# Side-chain substitutions in a nanobody against a bacterial MIP18 family-like protein

The target was a bacterial MIP18 family-like domain-containing protein.

Target sequence: MLDERTIERVKREIYDALRSVDDPELGVNLVDLGLIYGIQLTPDGFVTIRMTLTTPGCPMHESLADGVGAALAHIPELMGGEIELVWEPRWTPERLTPEGRRLLGLA

Starting nanobody, numbered sequentially along the chain: QVQLQESGGGLVQPGGSLRLSCAASGFTVYDHVMSWVRQAPGEGREWVSSIRAGSGETYYADSVKGRFTIARDNVKNTLYLLMDSLKSDDTAVYYCARLAMDGLRFRLSWGQGTQVTVSS

The predicted pose of the binder on its target:
């Protein structure tokens, strides 16, 4: 069972690992696109990643889950997890980081 | 029933070599991301190497690049870690891990580990 200090450290590692996962349509990582709405980690090592997509109804869910799982396979405290797709609040370009805007040519 | 069984650990001198094996049952190693992770005495777990499903692209921690090689044998359904130029810092229990995907869910399965001890 993970204690609270370890949970907070691992959540930061998970967030950083998600920078290695690109949205398959836009080719920009999930963090810089502003798609990650929240990360929750249980004491027994299960993570829930609340996130959205730039295009609602896009059938790329499994591709993203594969990429997320692969990125997190390097974090030995994890036993598993899931992506929770959410649509509220709706994603808008205002959620892009400055780096995300630069990578998409918007600033 | 998914099972991962590591073997091949032991005592070696610095500069020596070992091959670790992870016999898998209940799934096909080709279809999954497979990893090696190690834990030294009194320390947290440290990722060592991974091999991707299908394509077999390989990845290594900086601490083992050039010395360790991850490989899989799809006929024997076994994952390997070939360790060369071993150093005392490589002393640890080595675990095999599998990533399994089910839609938006994923699970990591871990073996019980095999001890590697590098001492002069």
């Amino acid at each position: 069972m993970l204690d609270e200090r370890t949970i907070e450290r691992v959540k930061r590692e998970i967030y950083d690992a998600l920078r290695s996962v690109d949205d398959p349509e836009l080719g920009v990582n999930l963090v810089d696109l502003g798609l990650i709405y929240g990360i929750q980690l249980t004491p027994d090592g299960f993570v829930t990643i609340r996130m959205t997509l730039t295009t609602p109804g896009c059938p790329m869910h499994e591709s993203l889950a594969d990429g997320v799982g692969a990125a997190l396979a390097h974090i030995p405290e994890l036993m598993g997890g899931e992506i929770e797709l959410v649509w509220e609040p709706r994603w808008t370009p205002e959620r892009l980081t400055p780096e995300g805007r630069r990578l998409l040519g918007l600033a | 029933q998914v099972q991962l069984q590591e073997s091949g650990g032991g005592l070696v001198q610095p500069g020596g070599s070992l091959r670790l094996s992870c016999a898998a049952s209940g799934f096909t190693v080709y279809d999954h991301v497979m990893s090696w992770v190690r834990q030294a005495p009194g320390e947290g777990r440290e990722w060592v190497s991974s091999i991707r499903a299908g394509s077999g692209e390989t990845y290594y921690a900086d601490s083992v690049k050039g010395r360790f090689t991850i490989a899989r044998d799809n006929v024997k359904n076994t994952l390997y870690l070939l360790m060369d130029s071993l150093k005392s810092d490589d002393t640890a229990v080595y675990y095999c891990a599998r990533l399994a995907m089910d839609g938006l869910r994923f699970r990591l399965s871990w073996g019980q580990g095999t001890q590697v001890t590098v001492s002069s």

Every structure and binding effect described here was computed, not measured.

## F106R

The first mutant placed arginine at position 106, in the nanobody's CDR3 loop. The original phenylalanine lay against target Val47, Gly69, Leu72, Gly80 and Gly81, and shared a backbone hydrogen bond with Gly81.

F106R was predicted to weaken binding severely, leaving the starting design as the incumbent, the best so far. The complex could not be modelled reliably, perhaps because this largely nonpolar site could not accommodate a charge.

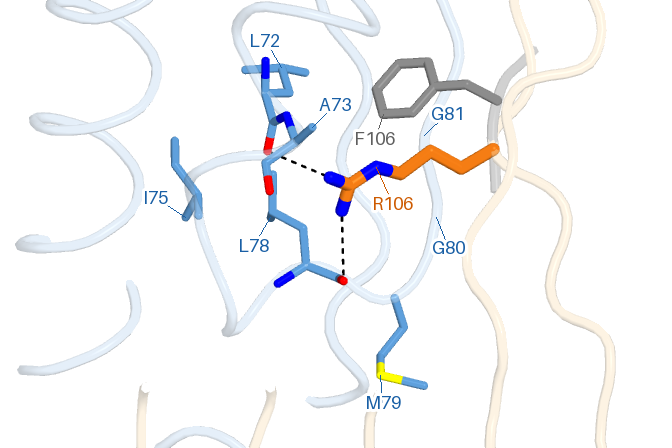
F106R near target Leu72, Gly80 and Gly81, with the old side chain gray, the new one orange and target residues blue. In every panel, a dashed line is a polar contact in that particular model; some don't hold up in repeat predictions, and the text doesn't count them.

## L108M

Methionine replaced CDR3 Leu108, which touched target Ala73, Leu78 and Met79 and formed a backbone hydrogen bond with Met79.

When L108M was introduced, the computed verdict was a large improvement, and the mutant became the incumbent. Met108 kept the hydrogen bond and the contacts with Ala73 and Met79. No added contact explained the gain, though a flexible, unbranched chain may have fitted more comfortably.

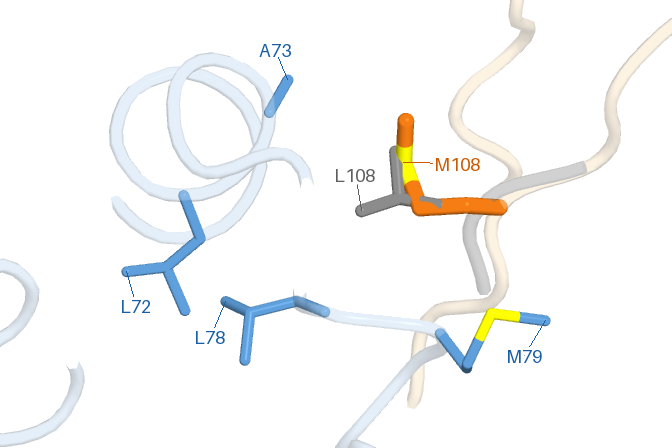
L108M beside target Leu72, Ala73, Leu78 and Met79.

## L104M/F106T

Two CDR3 residues changed together. Leu104 rested on target Met60, Ile83 and Leu85, with a backbone hydrogen bond to Ile83, while Phe106 occupied the site around target Leu72 and Gly81.

This variant's predicted affinity fell sharply, and it was dropped. No dependable structure emerged. Losing the aromatic ring to small, polar threonine was a plausible cause, although the two effects could not be separated.

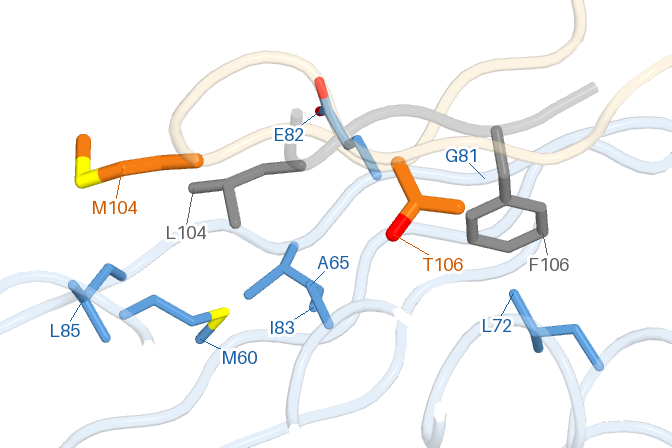
L104M/F106T among target Met60, Leu72, Gly81, Ile83 and Leu85.

## G103S

Serine added a small side chain at CDR3 Gly103, which only grazed target Ala65.

G103S had essentially no effect on predicted binding and was not kept. Ser103 made the same marginal contact, and elsewhere nanobody Met108 lost touch with target Ala73. The position was probably too peripheral for a hydroxyl to matter.

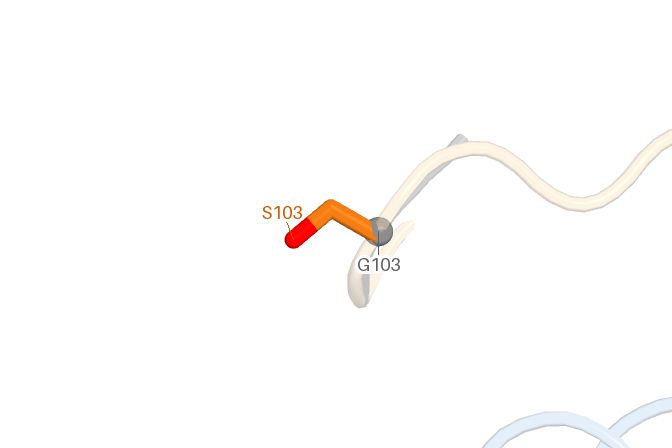
G103S, with no target residue close enough to be drawn.

## S50N

In CDR2, asparagine replaced Ser50, which lay just within reach of target His74.

With S50N, the modelled verdict was impaired binding, so the incumbent stood. Asn50 brushed target Ala70, Ala73 and His74 without settling against any. Its amide may have given up contact with water without gaining a hydrogen bond in return.

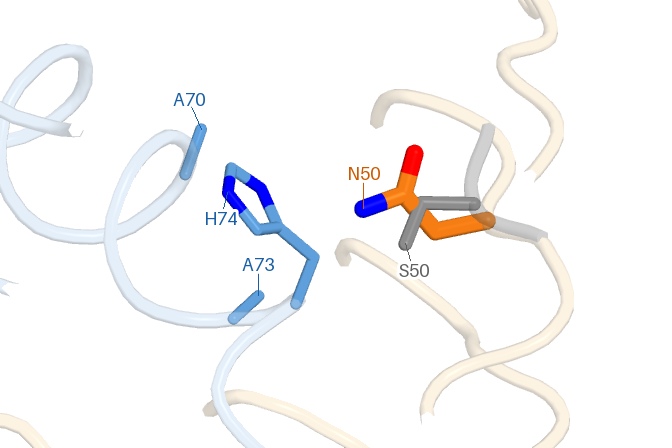
S50N facing target Ala70, Ala73 and His74.

## S50M/L104V

This mutant put methionine at nanobody Ser50, near target His74, and valine at Leu104, which contacted target Met60, Ile83 and Leu85.

The variant's computed affinity decreased, and neither substitution was retained. Met50 packed against His74, but Val104 no longer reached Leu85, and nanobody Arg52 lost its contact with target Ala70. Those losses may have outweighed the new packing.

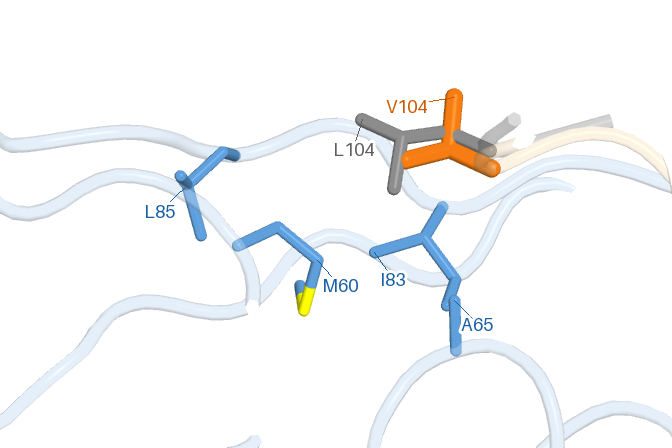
L104V near target Met60, Ala65, Ile83 and Leu85.

## F106Y

Tyrosine added a hydroxyl to the ring of nanobody Phe106, then in contact with target Val47, Leu72, Gly80 and Gly81.

F106Y was predicted to improve binding and joined L108M in the incumbent. Tyr106 hydrogen-bonded to the backbone of target Ala65, kept its backbone bond with Gly81, and nestled among Val68, Gly69, Leu72, Gly81, Glu82 and Ile83. Elsewhere, nanobody Met101 gained contact with target Asp66, while Met108 lost target Ala73. The likely advantage was a polar anchor on the target's helix, obtained without sacrificing aromatic packing.

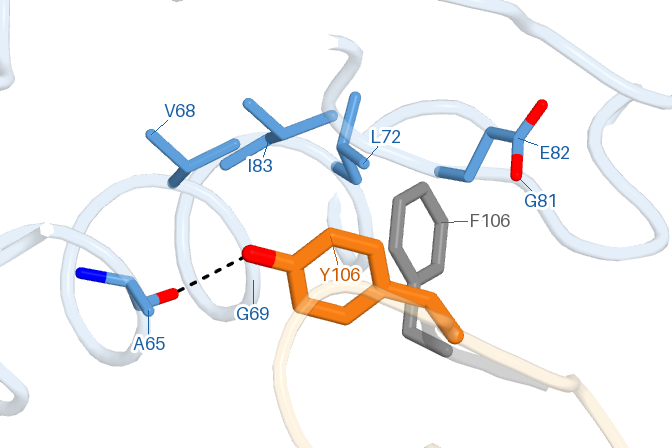
F106Y among target Ala65, Val68, Leu72, Gly81 and Ile83.

## Y106S

Serine replaced the nanobody's new Tyr106, which bridged the target helix at Ala65 and the strand at Gly81.

Once Y106S was introduced, the predicted verdict was severe impairment, and tyrosine stayed. The model offered no trustworthy binding arrangement. Serine also carries a hydroxyl, but was presumably too short to reach Ala65 or fill the ring's space.

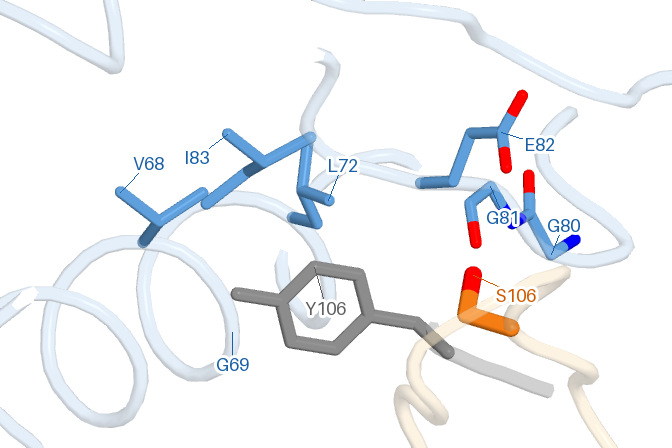
Y106S overlaid on the incumbent's pose, near target Val68, Leu72 and Gly81.

## R107A

Alanine truncated CDR3 Arg107, which made only glancing contact with target Met79 and Gly80.

The R107A variant's predicted affinity dropped steeply, so arginine was retained. Ala107 skimmed the same two residues, leaving the loss unexplained by contacts. Arginine might have supported the loop's shape or contributed longer-range electrostatic attraction.

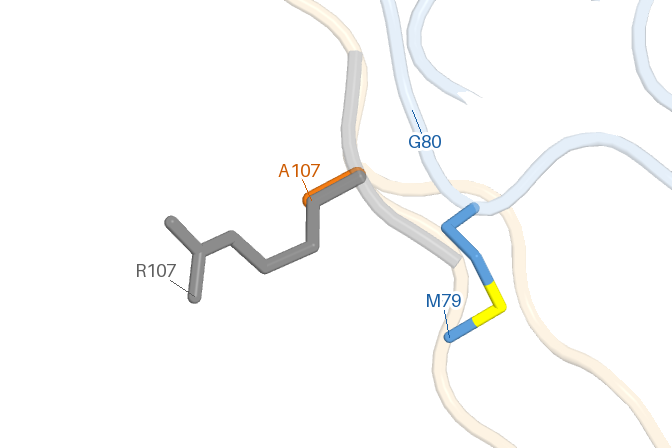
R107A beside target Met79 and Gly80.

## Y59N/L104M

Asparagine replaced CDR2 Tyr59, which leaned on target His74, and methionine replaced CDR3 Leu104, next to target Met60, Ile83 and Leu85.

Y59N/L104M left computed binding about the same and was not adopted. Both new residues preserved their predecessors' contacts, and nanobody Ser50 gained a hydrogen bond to His74. An extra bond in a model did not guarantee a better design.

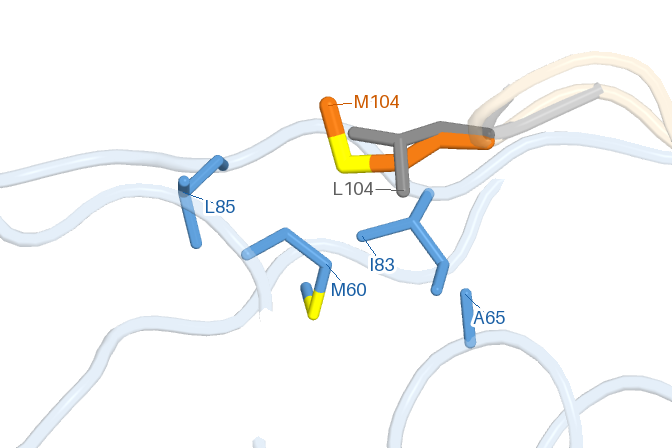
L104M against target Met60, Ile83 and Leu85.

## L104F/Y106S

Nanobody Leu104, beside target Met60, Ile83 and Leu85, became phenylalanine, while Tyr106, bonded to target Ala65 and Gly81, became serine.

With both in place, the computed verdict was a large impairment, and the pair was discarded. No reliable complex was obtained. Y106S alone had failed similarly, so a ring at 104 apparently could not replace the one at 106.

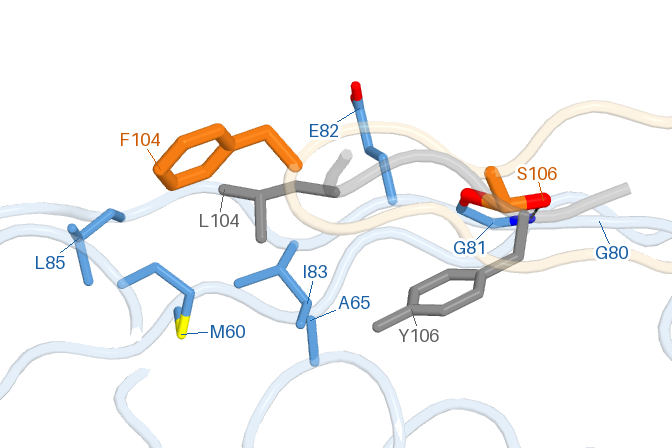
L104F/Y106S near target Met60, Ala65, Gly81 and Ile83.

## S50T/Y106V

Threonine replaced nanobody Ser50, at the fringe of target Ala73 and His74, and valine replaced Tyr106, wedged between the target's helix and strand.

This variant's modelled affinity decreased greatly, and the incumbent held. Thr50 met His74, and nanobody Leu99 gained target Leu72 and Ala73. However, Val106 retained only Leu72 and Gly81, losing the bond to Ala65. Nanobody Met101 also lost target Asp66, and Met108 lost its backbone bond to target Met79. Removing the ring probably unsettled CDR3, though valine was not tested alone.

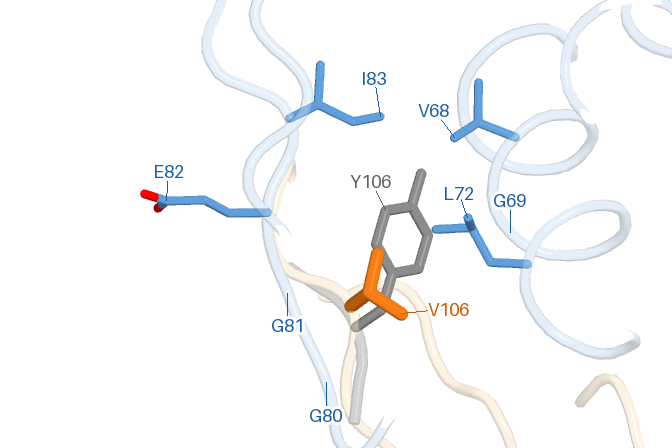
Y106V among target Val68, Leu72, Gly81 and Ile83.

## Y106R

Arginine took the place of nanobody Tyr106, whose ring lay along target Val68, Gly69 and Leu72.

Y106R was predicted to weaken binding drastically and was rejected. As with F106R, no convincing bound structure emerged. Length and hydrogen-bonding capacity seemed a poor substitute for an uncharged aromatic ring.

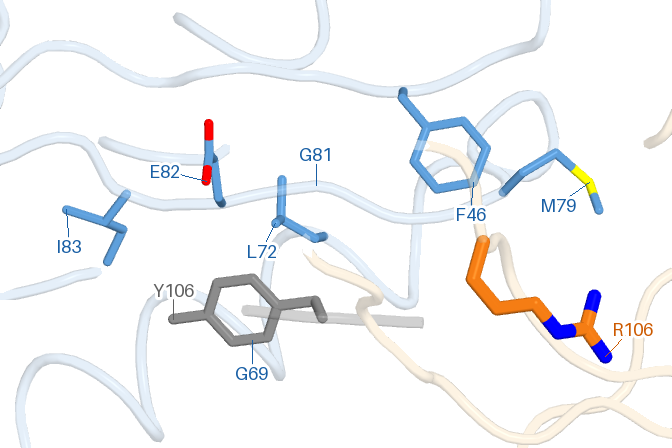
Y106R superimposed on the incumbent's pose, near target Phe46, Leu72, Met79 and Gly81.

## M101R/L104N

In CDR3, arginine replaced Met101, which touched target Ala65 and Asp66, and asparagine replaced Leu104, which covered target Met60, Ile83 and Leu85.

When the pair was introduced, the predicted verdict was improvement, and both entered the incumbent. Arg101 formed salt bridges with target Glu62 and Asp66 while still touching Ala65. Asn104 held only Ile83, backbone bond included, and nanobody Leu99 gained target Leu72 and Ala73. Pairing a positive charge with two acids one helical turn apart was a plausible benefit, but neither substitution was tested alone.

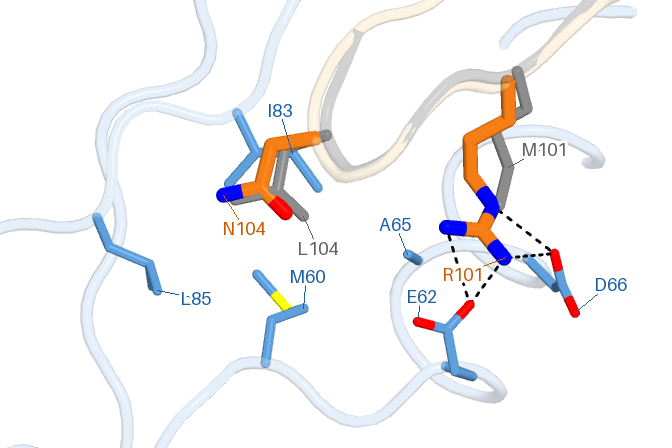
M101R/L104N with target Met60, Glu62, Asp66 and Ile83.

## S50H/N104D

Nanobody Ser50, lightly touching target Ala73 and His74, became histidine. Asn104, packed against and backbone-bonded to target Ile83, became aspartate.

The variant's expected affinity decreased sharply, and it was set aside. Its position on the target was uncertain. Aspartate may have been repelled by nearby target Glu82 and Glu84, or histidine may have fitted poorly against the helix.

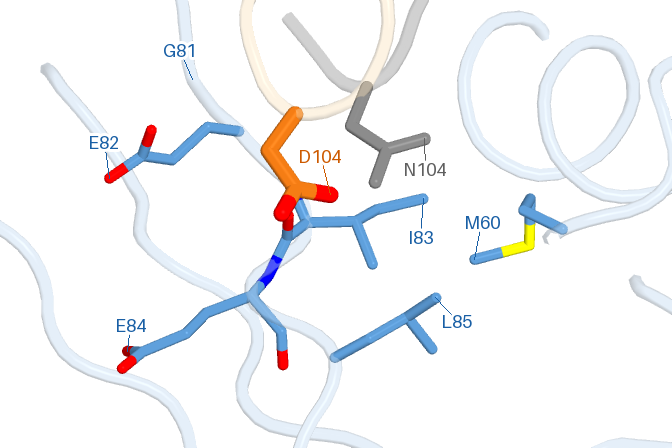
N104D laid onto the incumbent's pose, near target Met60, Glu82, Ile83 and Glu84.

## G103K/Y106A

Lysine replaced nanobody Gly103, at the edge of target Ala65, and alanine replaced Tyr106, which hydrogen-bonded to that same residue and packed between helix and strand.

G103K/Y106A greatly weakened computed binding and was not carried forward. No credible complex was found. Loss of the ring fitted the earlier pattern at 106, although lysine's share remained unknown.

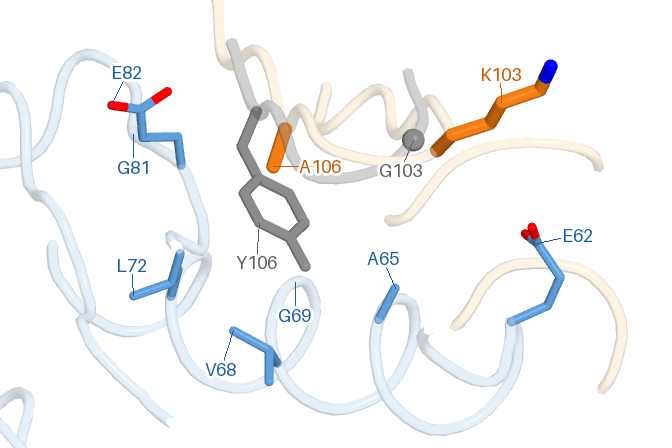
G103K/Y106A placed on the incumbent's pose, near target Glu62, Ala65, Leu72 and Gly81.

## S50L/N104Y

Leucine replaced nanobody Ser50, which scarcely reached target Ala73 and His74, and tyrosine replaced Asn104, which sat on target Ile83.

With these substitutions, the modelled verdict was no appreciable change, so the incumbent remained. Leu50 packed against Ala73 and His74. Tyr104 kept Ile83, added target Met60 and Leu85, and hydrogen-bonded to the Met60 backbone. Nanobody Leu99 lost target Leu72, suggesting that local gains may have been offset elsewhere.

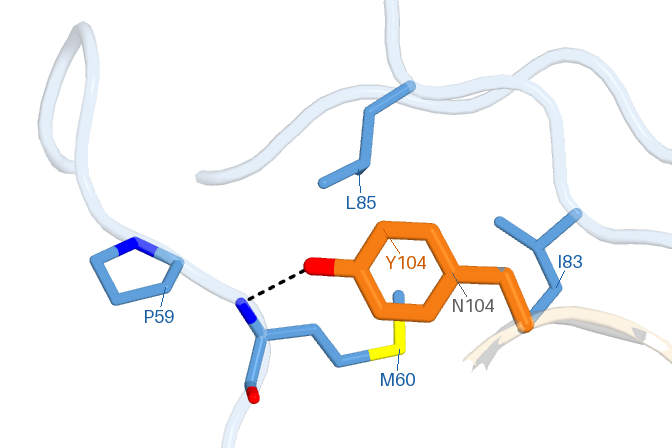
N104Y beside target Pro59, Met60, Ile83 and Leu85.

## S35N/R107K

CDR1 Ser35, in faint contact with target Ala73, became asparagine, and CDR3 Arg107, skirting target Met79 and Gly80, became lysine.

This variant's predicted affinity fell far below the incumbent's, and it was dropped. Both contacts remained marginal, and nanobody Leu99 lost target Leu72, which hardly explained so large an effect. Position 107 might have needed arginine specifically, but Asn35 could also have been responsible.

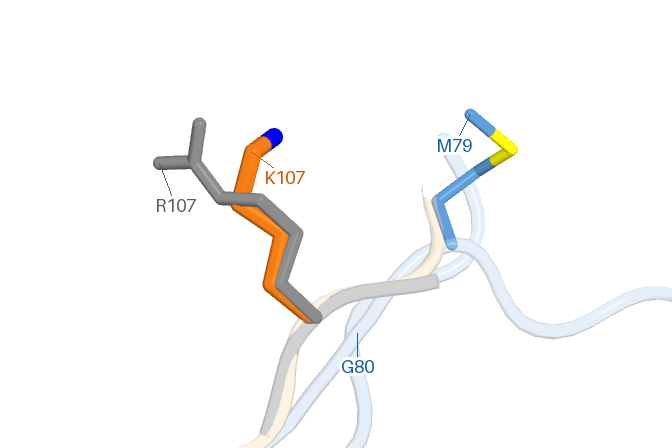
R107K next to target Met79 and Gly80.

## L99M

Methionine replaced CDR3 Leu99, which lay on Gly69, Leu72 and Ala73 of the target's helix.

L99M had no clear effect on predicted binding, and leucine stayed. Met99 touched the same three residues, suggesting that either nonpolar chain covered this patch adequately.

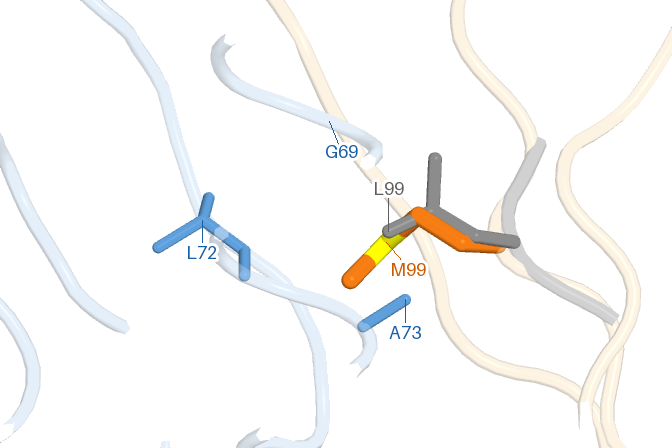
L99M against target Gly69, Leu72 and Ala73.

## The final design and what the predictions favored

The best design carried M101R/L104N/F106Y/L108M, all in CDR3. It was predicted to bind far better than the starting nanobody, with a confidently modelled interface.

Final sequence: QVQLQESGGGLVQPGGSLRLSCAASGFTVYDHVMSWVRQAPGEGREWVSSIRAGSGETYYADSVKGRFTIARDNVKNTLYLLMDSLKSDDTAVYYCARLARDGNRYRMSWGQGTQVTVSS

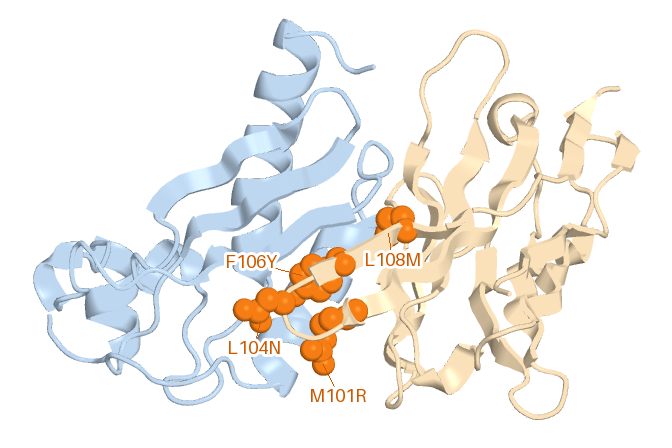
The final complex, with the target pale blue, the nanobody pale orange and the substituted side chains as orange spheres.

The predictions favored a CDR3 whose backbone at 104, 106 and 108 hydrogen-bonded to target Ile83, Gly81 and Met79. Position 106 called for an aromatic ring, preferably tyrosine, which also reached the backbone of target Ala65. Methionine was strongly preferred to leucine at 108. Arginine at 101, favored together with Asn104, matched target Glu62 and Asp66, while the unchanged Arg105 paired with target Glu82.

Position 99 accepted leucine or methionine, and 104 accommodated several uncharged side chains in combination with other substitutions. Around this core, nanobody Val37, Arg45, Trp47, Tyr59 and Trp110 covered target His74, Pro76 and Met79, while Val33 and Arg52 met target Ala70.

The predictions argued against small side chains or arginine at 106, asparagine at 50, and replacing Arg107, however sparse its contacts looked. Valine or aspartate at 104 and asparagine at 35 also warranted caution, although each was seen only in an unfavorable pair.